# Design review: an antibody Fv against acyl carrier protein

Target, acyl carrier protein: MKENILDDLIAFLYRETRGYEVVISEDTEIESDLGVTGDDGEELICKFAKIYNVDITNFYFTKYFYPESMTSYHSNDVKVLKVRDLLNAVKAGKLNDDIIGK

Starting Fv, numbered sequentially along each chain: VH: EVQLVESGGGLVQPGGSLRLSCAASGFTFSKYIMNWVRQAPGKGLEWVGEISKKSRGYTTHYAESVKGRFTISRDDSKNSLYLQMNSLKTEDTAVYYCARESEEITDSGSFLYYFDPWGQGTTVTVSS VL: DIVMTQTPLSLSVTPGQPASISCKSSQSVEGNTGIYYLNWVLQKPGQSPQRLIYEASTRDSGVPDRFSGSGSGTDFTLKISRVEAEDVGVYYCMQDYLGFTFGQGTKLEIK

Backbone model:
Amino acid sequence: MKENILDDLIAFLYRETRGYEVVISEDTEIESDLGVTGDDGEELICKFAKIYNVDITNFYFTKYFYPESMTSYHSNDVKVLKVRDLLNAVKAGKLNDDIIGK
Amino acid sequence: EVQLVESGGGLVQPGGSLRLSCAASGFTFSKYIMNWVRQAPGKGLEWVGEISKKSRGYTTHYAESVKGRFTISRDDSKNSLYLQMNSLKTEDTAVYYCARESEEITDSGSFLYYFDPWGQGTTVTVSS
Amino acid sequence: DIVMTQTPLSLSVTPGQPASISCKSSQSVEGNTGIYYLNWVLQKPGQSPQRLIYEASTRDSGVPDRFSGSGSGTDFTLKISRVEAEDVGVYYCMQDYLGFTFGQGTKLEIK
């Protein structure tokens, strides 16, 4: 068995976000703590899904990432996606609203 | 076709300042993370720092050896990358390269990041 | 940062003879899927660096099969089975697991 899946996911997130000033943990929020918005959010999730073989067919990324083109106050409108949610998605083989926040 | 061209190198005294430029062509500059890498005479390559793309807010990261003294910036409207070097030391003497950070999906399904292309380099000499 | 340590720092090789370069990382560069984020790069005299090997052992396009990479975890090796005159330059290992760091380089010369 591969060592600690969480450690690998943290390394992936460092690689993709370059957020070296942030100490990444299970409670880290992908959008607000790592600054992942817009096209970067879609790119991150697509790479995540490919690397970890996670089905994202029912993942609606606009619920979790601000579009770059939006000009209004939407910080309170997006749902929180945490590192823990990605970890649980790896274990479940899928990422969707049923997995997130549980 | 894809090209990076550095300029602005020269001779400068310790404690001085210098600004390097890198002109990019042949690709959509704003979509790429850009890097500076240097090579001191007779020494190996040393990563200097990076600047992220527009969608990531142009965040910067630096090697510890240059942090606080060097500043990376970019102007996407001019397809240009810059390195402002302040408080220069003799150990900053090197050929400075700009490099585009590219990605590749491998046959194994992973994402690799590498520098391609590199510029030709511009020489900075810090000497009394 | 992940520190990459190369040995030897200099090689002088008779044409047709093998060469071997070692690279050690200060921590693992292996991902969860078993991929090694370890690259070998050659800088020929007067040229910019060019990738030879990625994923520790996979040759980049156009790289002759006399170049081979191996290793796992923290210990990696580049081998050249028969050194040729065009192989002269400085060889670097480089990790792209967490940021980018290069080894010190190994200068290969023809004797």

All structures and binding outcomes described here were predicted computationally, and none was measured.

## Round 1: heavy-chain Glu103

The first substitution put valine in place of heavy-chain Glu103, a CDR-H3 residue that formed a salt bridge with target Lys47 while lying near the like-charged target Glu43. It was predicted to destabilize the complex greatly, and the starting design remained the current lead. The variant could not be placed reliably on the target. The salt bridge probably mattered more than any repulsion that valine relieved.

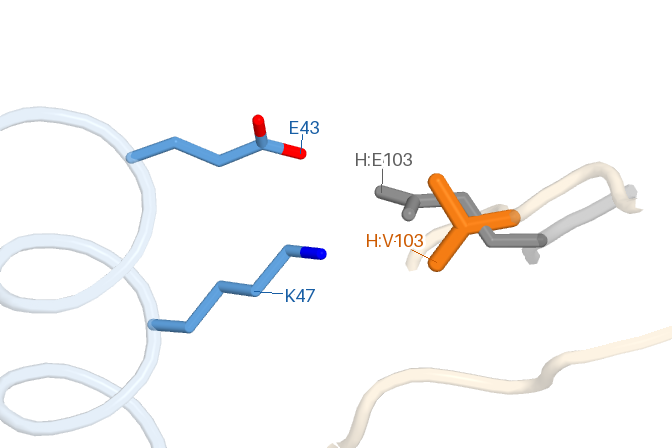
Valine (orange) in place of heavy-chain Glu103 (gray), with target Glu43 and Lys47 (blue). The close-ups each come from a single predicted structure, whose polar contacts are dashed; a bond that most other predictions lack is treated as absent in the text.

## Round 2: heavy-chain Arg56

Asparagine was tried in place of heavy-chain Arg56 in CDR-H2. The arginine hydrogen-bonded to the target backbone at Glu16 and Thr17, lay against Thr17 and Asp40, and formed a salt bridge with that aspartate. The variant ranked worse and was dropped. Its binding geometry was uncertain, but a short, neutral amide would likely lack both the reach and the charge for these contacts.

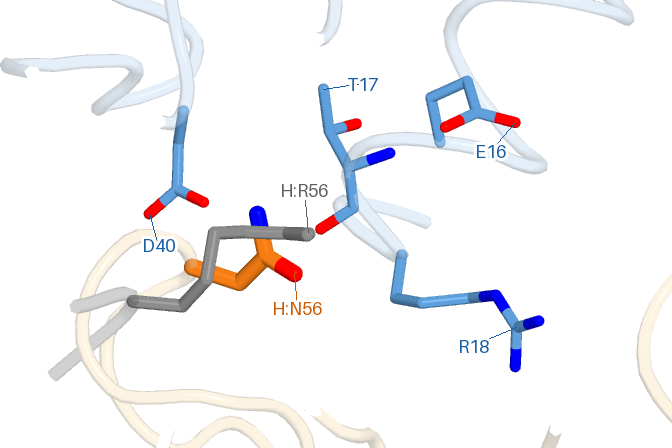
Asparagine in place of heavy-chain Arg56, with target Glu16, Thr17, Arg18 and Asp40.

## Round 3: light-chain Gly99

Tyrosine went in place of light-chain Gly99 in CDR-L3, whose backbone hydrogen-bonded to target Tyr20. The substitution was predicted to be harmful and was not kept. No dependable structure emerged, although a bulky ring may have crowded the site or disturbed a backbone shape that glycine allowed.

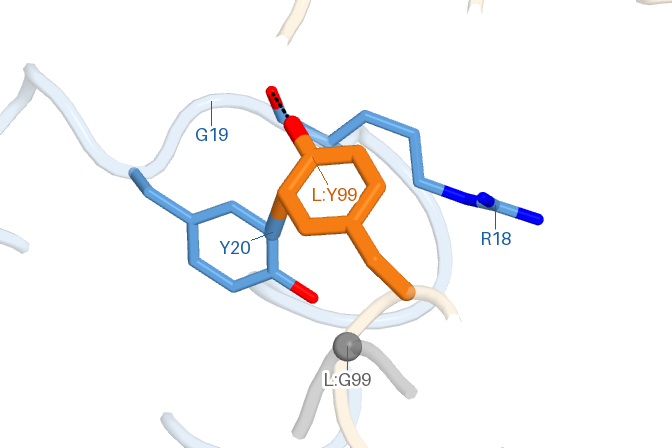
Tyrosine in place of light-chain Gly99, with target Arg18, Gly19 and Tyr20.

## Round 4: light-chain Tyr37

This round put histidine in place of light-chain Tyr37, a CDR-L1 residue resting against target Arg15. The variant ranked about the same, and the current lead stood. Histidine made no consistent target contact. Light-chain Tyr97 gained a hydrogen bond to target Asp8, while the losses included the salt bridge from heavy-chain Lys53 to target Asp40. Direct packing from this position seemed dispensable here.

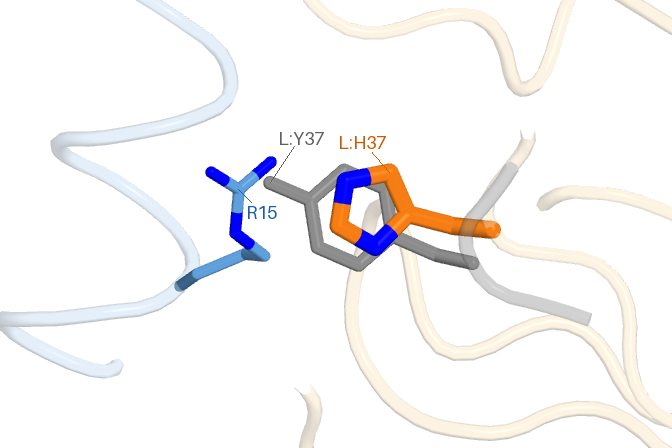
Histidine in place of light-chain Tyr37, with target Arg15.

## Round 5: light-chain Thr33

Aspartate was put in place of light-chain Thr33 in CDR-L1, which only grazed target Ile51. The modelled interaction got weaker, so threonine stayed. The variant's contacts could not be assigned with confidence, but a charge beside a hydrophobic isoleucine was a plausible cost.

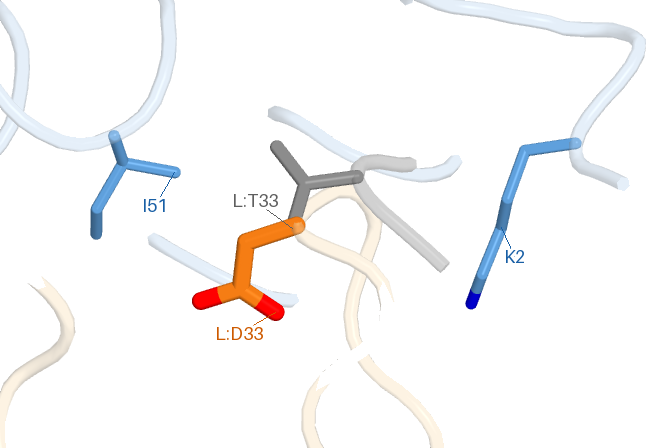
Aspartate in place of light-chain Thr33, with target Lys2 and Ile51.

## Round 6: light-chain Leu98 and Phe100

Two CDR-L3 substitutions came together: tryptophan in place of light-chain Leu98 and serine in place of light-chain Phe100. The leucine sat against target Ala11 and Tyr14, and the phenylalanine brushed target Arg18. The pair was predicted to destabilize the complex and was set aside. No reliable binding arrangement was found. Crowding by tryptophan or lost support from phenylalanine could have contributed, but their effects could not be separated.

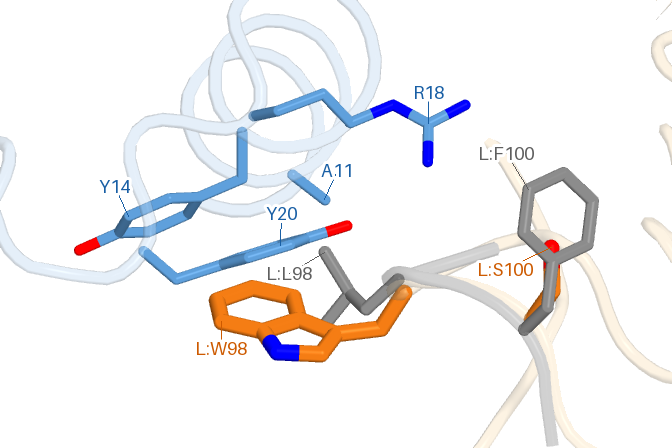
Tryptophan and serine in place of light-chain Leu98 and Phe100, with target Ala11, Tyr14, Arg18 and Tyr20.

## Round 7: heavy-chain Ile105 and Gly109

CDR-H3 received glutamate in place of heavy-chain Ile105 and asparagine in place of heavy-chain Gly109. Both old residues made marginal contact with target Lys50, the glycine also with target Ile51. The variant ranked better and became the current lead.

The new glutamate packed against target Lys50 and formed a salt bridge with it, while the asparagine's contacts remained marginal. The charge pair offered a possible explanation, though neither substitution was tested alone.

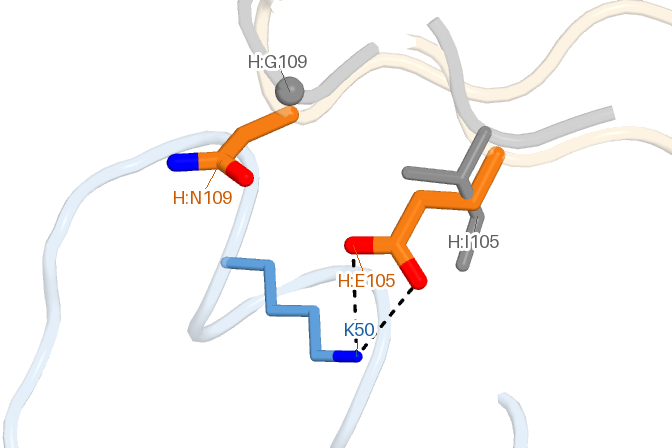
Glutamate and asparagine in place of heavy-chain Ile105 and Gly109, with target Lys50.

## Round 8: heavy-chain Phe111

Threonine was tried in place of heavy-chain Phe111 in CDR-H3. The phenylalanine lay across target Lys47, Lys50 and Ile51, and its backbone hydrogen-bonded to target Arg15. This was predicted to be harmful and was not carried forward. Threonine kept the backbone bond but none of the packing, and light-chain Thr33 lost its packing against target Ile51. The smaller side chain apparently could not cover the isoleucine and the lysines' hydrocarbon stems.

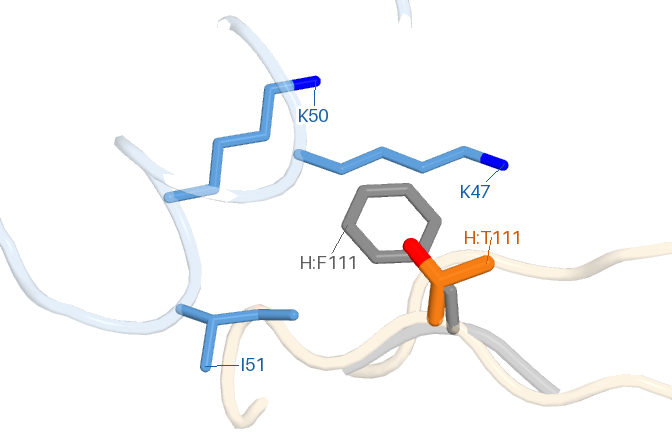
Threonine in place of heavy-chain Phe111, with target Lys47, Lys50 and Ile51.

## Round 9: heavy-chain Phe111

Next came glutamate in place of heavy-chain Phe111, the ring covering target Lys47, Lys50 and Ile51. The variant ranked worse, and phenylalanine was retained. Glutamate packed only against target Lys47, formed no salt bridge and lost the backbone bond to target Arg15. Together with threonine, this suggested a need for nonpolar bulk despite the nearby positive charges.

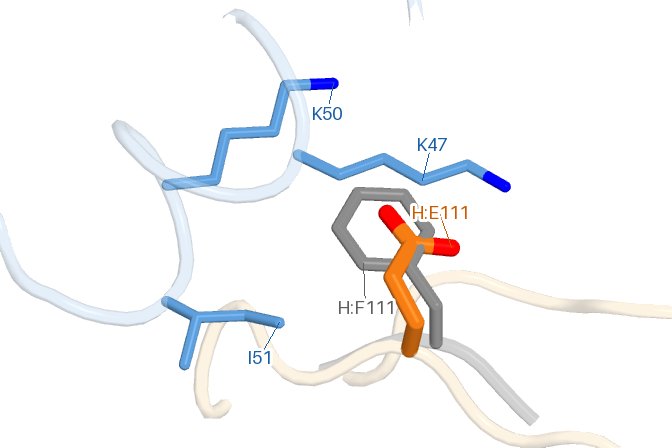
Glutamate in place of heavy-chain Phe111, with target Lys47, Lys50 and Ile51.

## Round 10: light-chain Tyr37

Phenylalanine in place of light-chain Tyr37 removed the hydroxyl from the ring that leaned on target Arg15. The substitution was predicted to be harmless but brought no clear gain, so tyrosine stayed. Phenylalanine preserved the arginine contact, although light-chain Leu98 lost its packing against target Ala11. The hydroxyl appeared to contribute little.

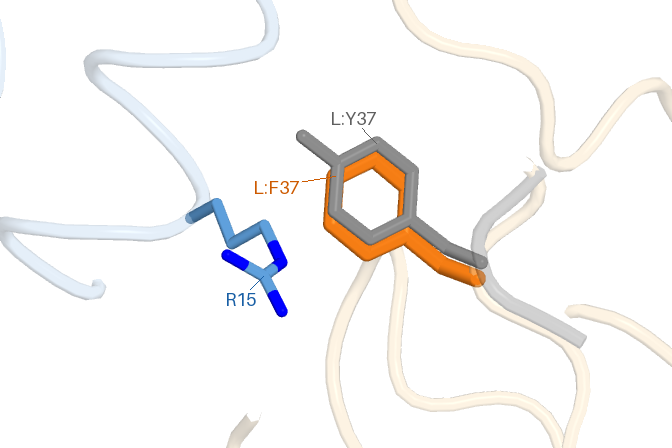
Phenylalanine in place of light-chain Tyr37, with target Arg15.

## Round 11: light-chain Thr33

Aspartate in place of light-chain Thr33 was tried on the current lead, where the threonine now packed against target Ile51. The modelled interaction got weaker, and the variant was discarded. Aspartate still lay against the isoleucine, and light-chain Tyr97 gained packing with target Arg15. As in round 5, the likely penalty was a carboxylate partly shielded from water by a nonpolar neighbour.

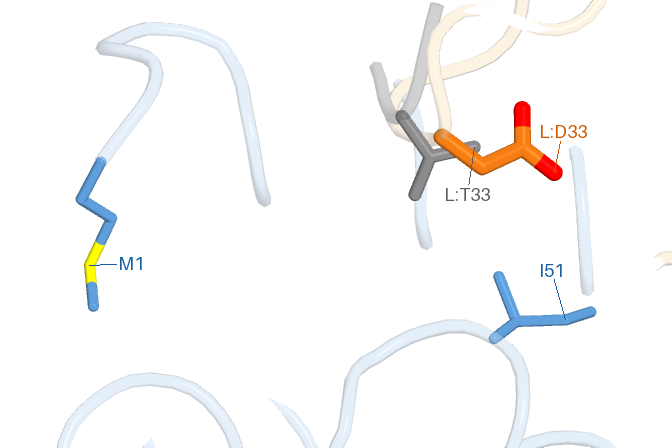
Aspartate in place of light-chain Thr33, with target Met1 and Ile51.

## Round 12: light-chain Gly31

Leucine went in place of light-chain Gly31, a CDR-L1 residue that scarcely reached target Asp8. It was predicted to stabilize the complex and joined the current lead.

Leucine settled against target Asp8, Ala11 and Phe12, probably covering helical surface that glycine had left bare. Heavy-chain Arg56 traded its salt bridge with target Asp40 for a hydrogen bond to the target Gly35 backbone, and light-chain Leu98 shifted from target Ala11 to Arg15.

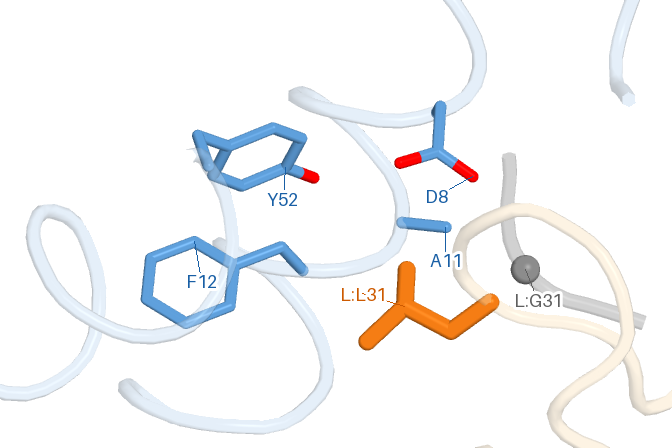
Leucine in place of light-chain Gly31, with target Asp8, Ala11, Phe12 and Tyr52.

## Round 13: heavy-chain Glu105

Aspartate was put in place of heavy-chain Glu105, which both packed against target Lys50 and paired with its charge. The variant ranked far worse, and glutamate was kept.

Aspartate held the salt bridge but lost the packing. Heavy-chain Arg56 regained its salt bridge with target Asp40 but lost hydrogen bonds to the target backbone at Thr17, Leu34 and Gly35, while heavy-chain Glu103 came near the like-charged target Glu16. Reaching the lysine with a shorter side chain may have shifted the wider interface.

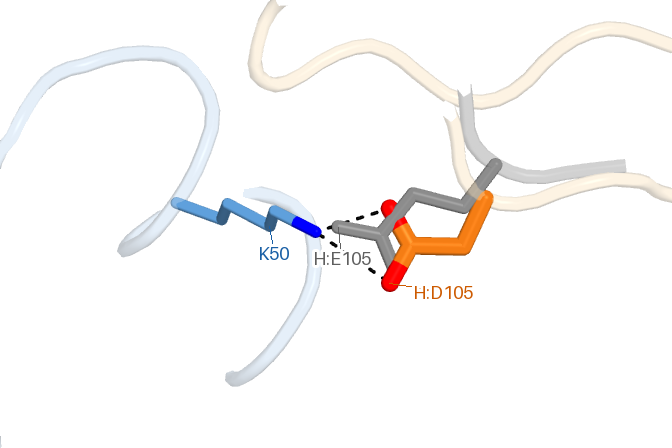
Aspartate in place of heavy-chain Glu105, with target Lys50.

## Round 14: light-chain Tyr37

This round tested glutamine in place of light-chain Tyr37, the ring beside target Arg15. The modelled interaction got much weaker, and the current lead stood.

Glutamine had no stable target contact. Hydrogen bonds from heavy-chain Phe111 to target Arg15 and from heavy-chain Tyr113 to target Lys47 disappeared, as did packing between light-chain Leu31 and target Ala11. Histidine had lost direct contact without a predicted penalty, albeit in an earlier design, so an aromatic ring here may mainly have supported the neighbouring loops.

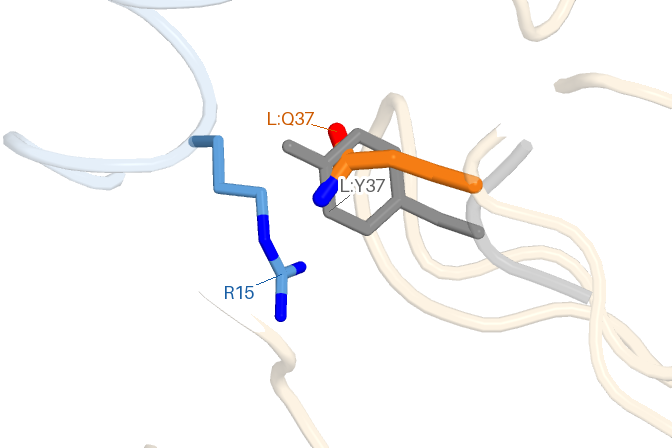
Glutamine in place of light-chain Tyr37, with target Arg15.

## Round 15: heavy-chain Leu112

Threonine was tried in place of heavy-chain Leu112, a CDR-H3 residue in glancing contact with target Arg15. The substitution was predicted to be helpful and was carried into the current lead. Threonine touched the arginine just as lightly, so the contacts did not explain the gain.

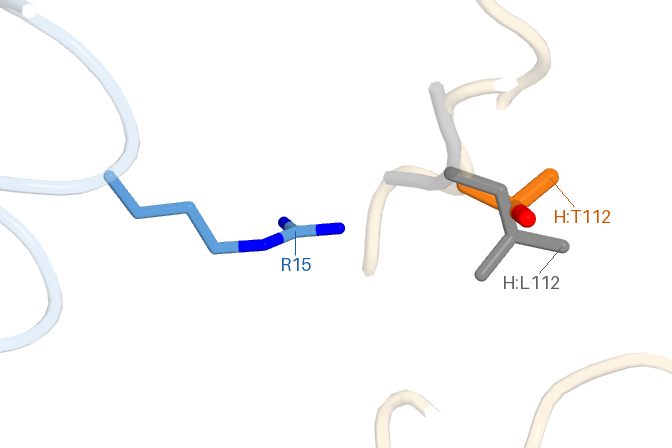
Threonine in place of heavy-chain Leu112, with target Arg15.

## Round 16: heavy-chain Glu101

Aspartate went in place of heavy-chain Glu101 in CDR-H3, which formed a salt bridge with target Arg18. It was predicted to destabilize the complex severely and was rejected.

The salt bridge survived, and new contacts joined heavy-chain Ile33 to target Arg18 and light-chain Asn32 to target Lys2. However, heavy-chain Glu105 and Asn109 lost their packing against target Lys50, as did heavy-chain Phe111 against target Lys47. The shorter acid may have drawn CDR-H3 away from these lysines.

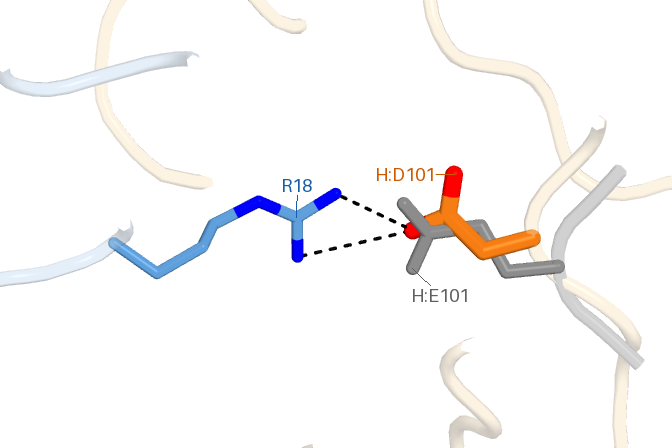
Aspartate in place of heavy-chain Glu101, with target Arg18.

## The overall best design

The round 15 variant was the best overall, ranking far better than the start with a confidently predicted interface. It carried heavy-chain Glu105, Asn109 and Thr112, together with light-chain Leu31.

Final sequence: VH: EVQLVESGGGLVQPGGSLRLSCAASGFTFSKYIMNWVRQAPGKGLEWVGEISKKSRGYTTHYAESVKGRFTISRDDSKNSLYLQMNSLKTEDTAVYYCARESEEETDSNSFTYYFDPWGQGTTVTVSS VL: DIVMTQTPLSLSVTPGQPASISCKSSQSVELNTGIYYLNWVLQKPGQSPQRLIYEASTRDSGVPDRFSGSGSGTDFTLKISRVEAEDVGVYYCMQDYLGFTFGQGTKLEIK

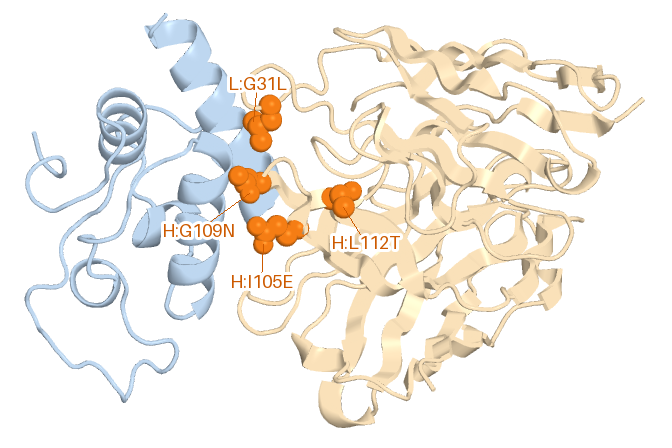
The final complex, with the target pale blue, the Fv pale orange and side chains that differ from the start as orange spheres.

## What this target wants from a binder

The predictions favored acidic side chains facing the target's basic residues: heavy-chain Glu50 and Glu101 at target Arg18, heavy-chain Glu103 at target Lys47, heavy-chain Glu105 at target Lys50, and light-chain Asp96 at target Arg15. Length appeared to matter alongside charge, since aspartate at heavy-chain 101 or 105 kept its salt bridge yet ranked far worse. At heavy-chain 56, arginine, with its long reach to the target backbone, was preferred over asparagine.

They also favored nonpolar bulk against the target's helices, from heavy-chain Phe111 near target Lys47 and light-chain Leu31 near target Ala11 and Phe12. Light-chain 37 accepted each aromatic ring tried, and threonine outranked leucine at heavy-chain 112 for unclear reasons. Heavy-chain His61 and Tyr113 and light-chain Asn32 and Tyr97 also carried the modelled interface but were never varied.

Besides shortened glutamates, the predictions disfavored valine at heavy-chain 103, smaller polar or charged residues at heavy-chain 111, aspartate at light-chain 33, glutamine at light-chain 37, tyrosine at light-chain 99, and the combination of tryptophan and serine at light-chain 98 and 100.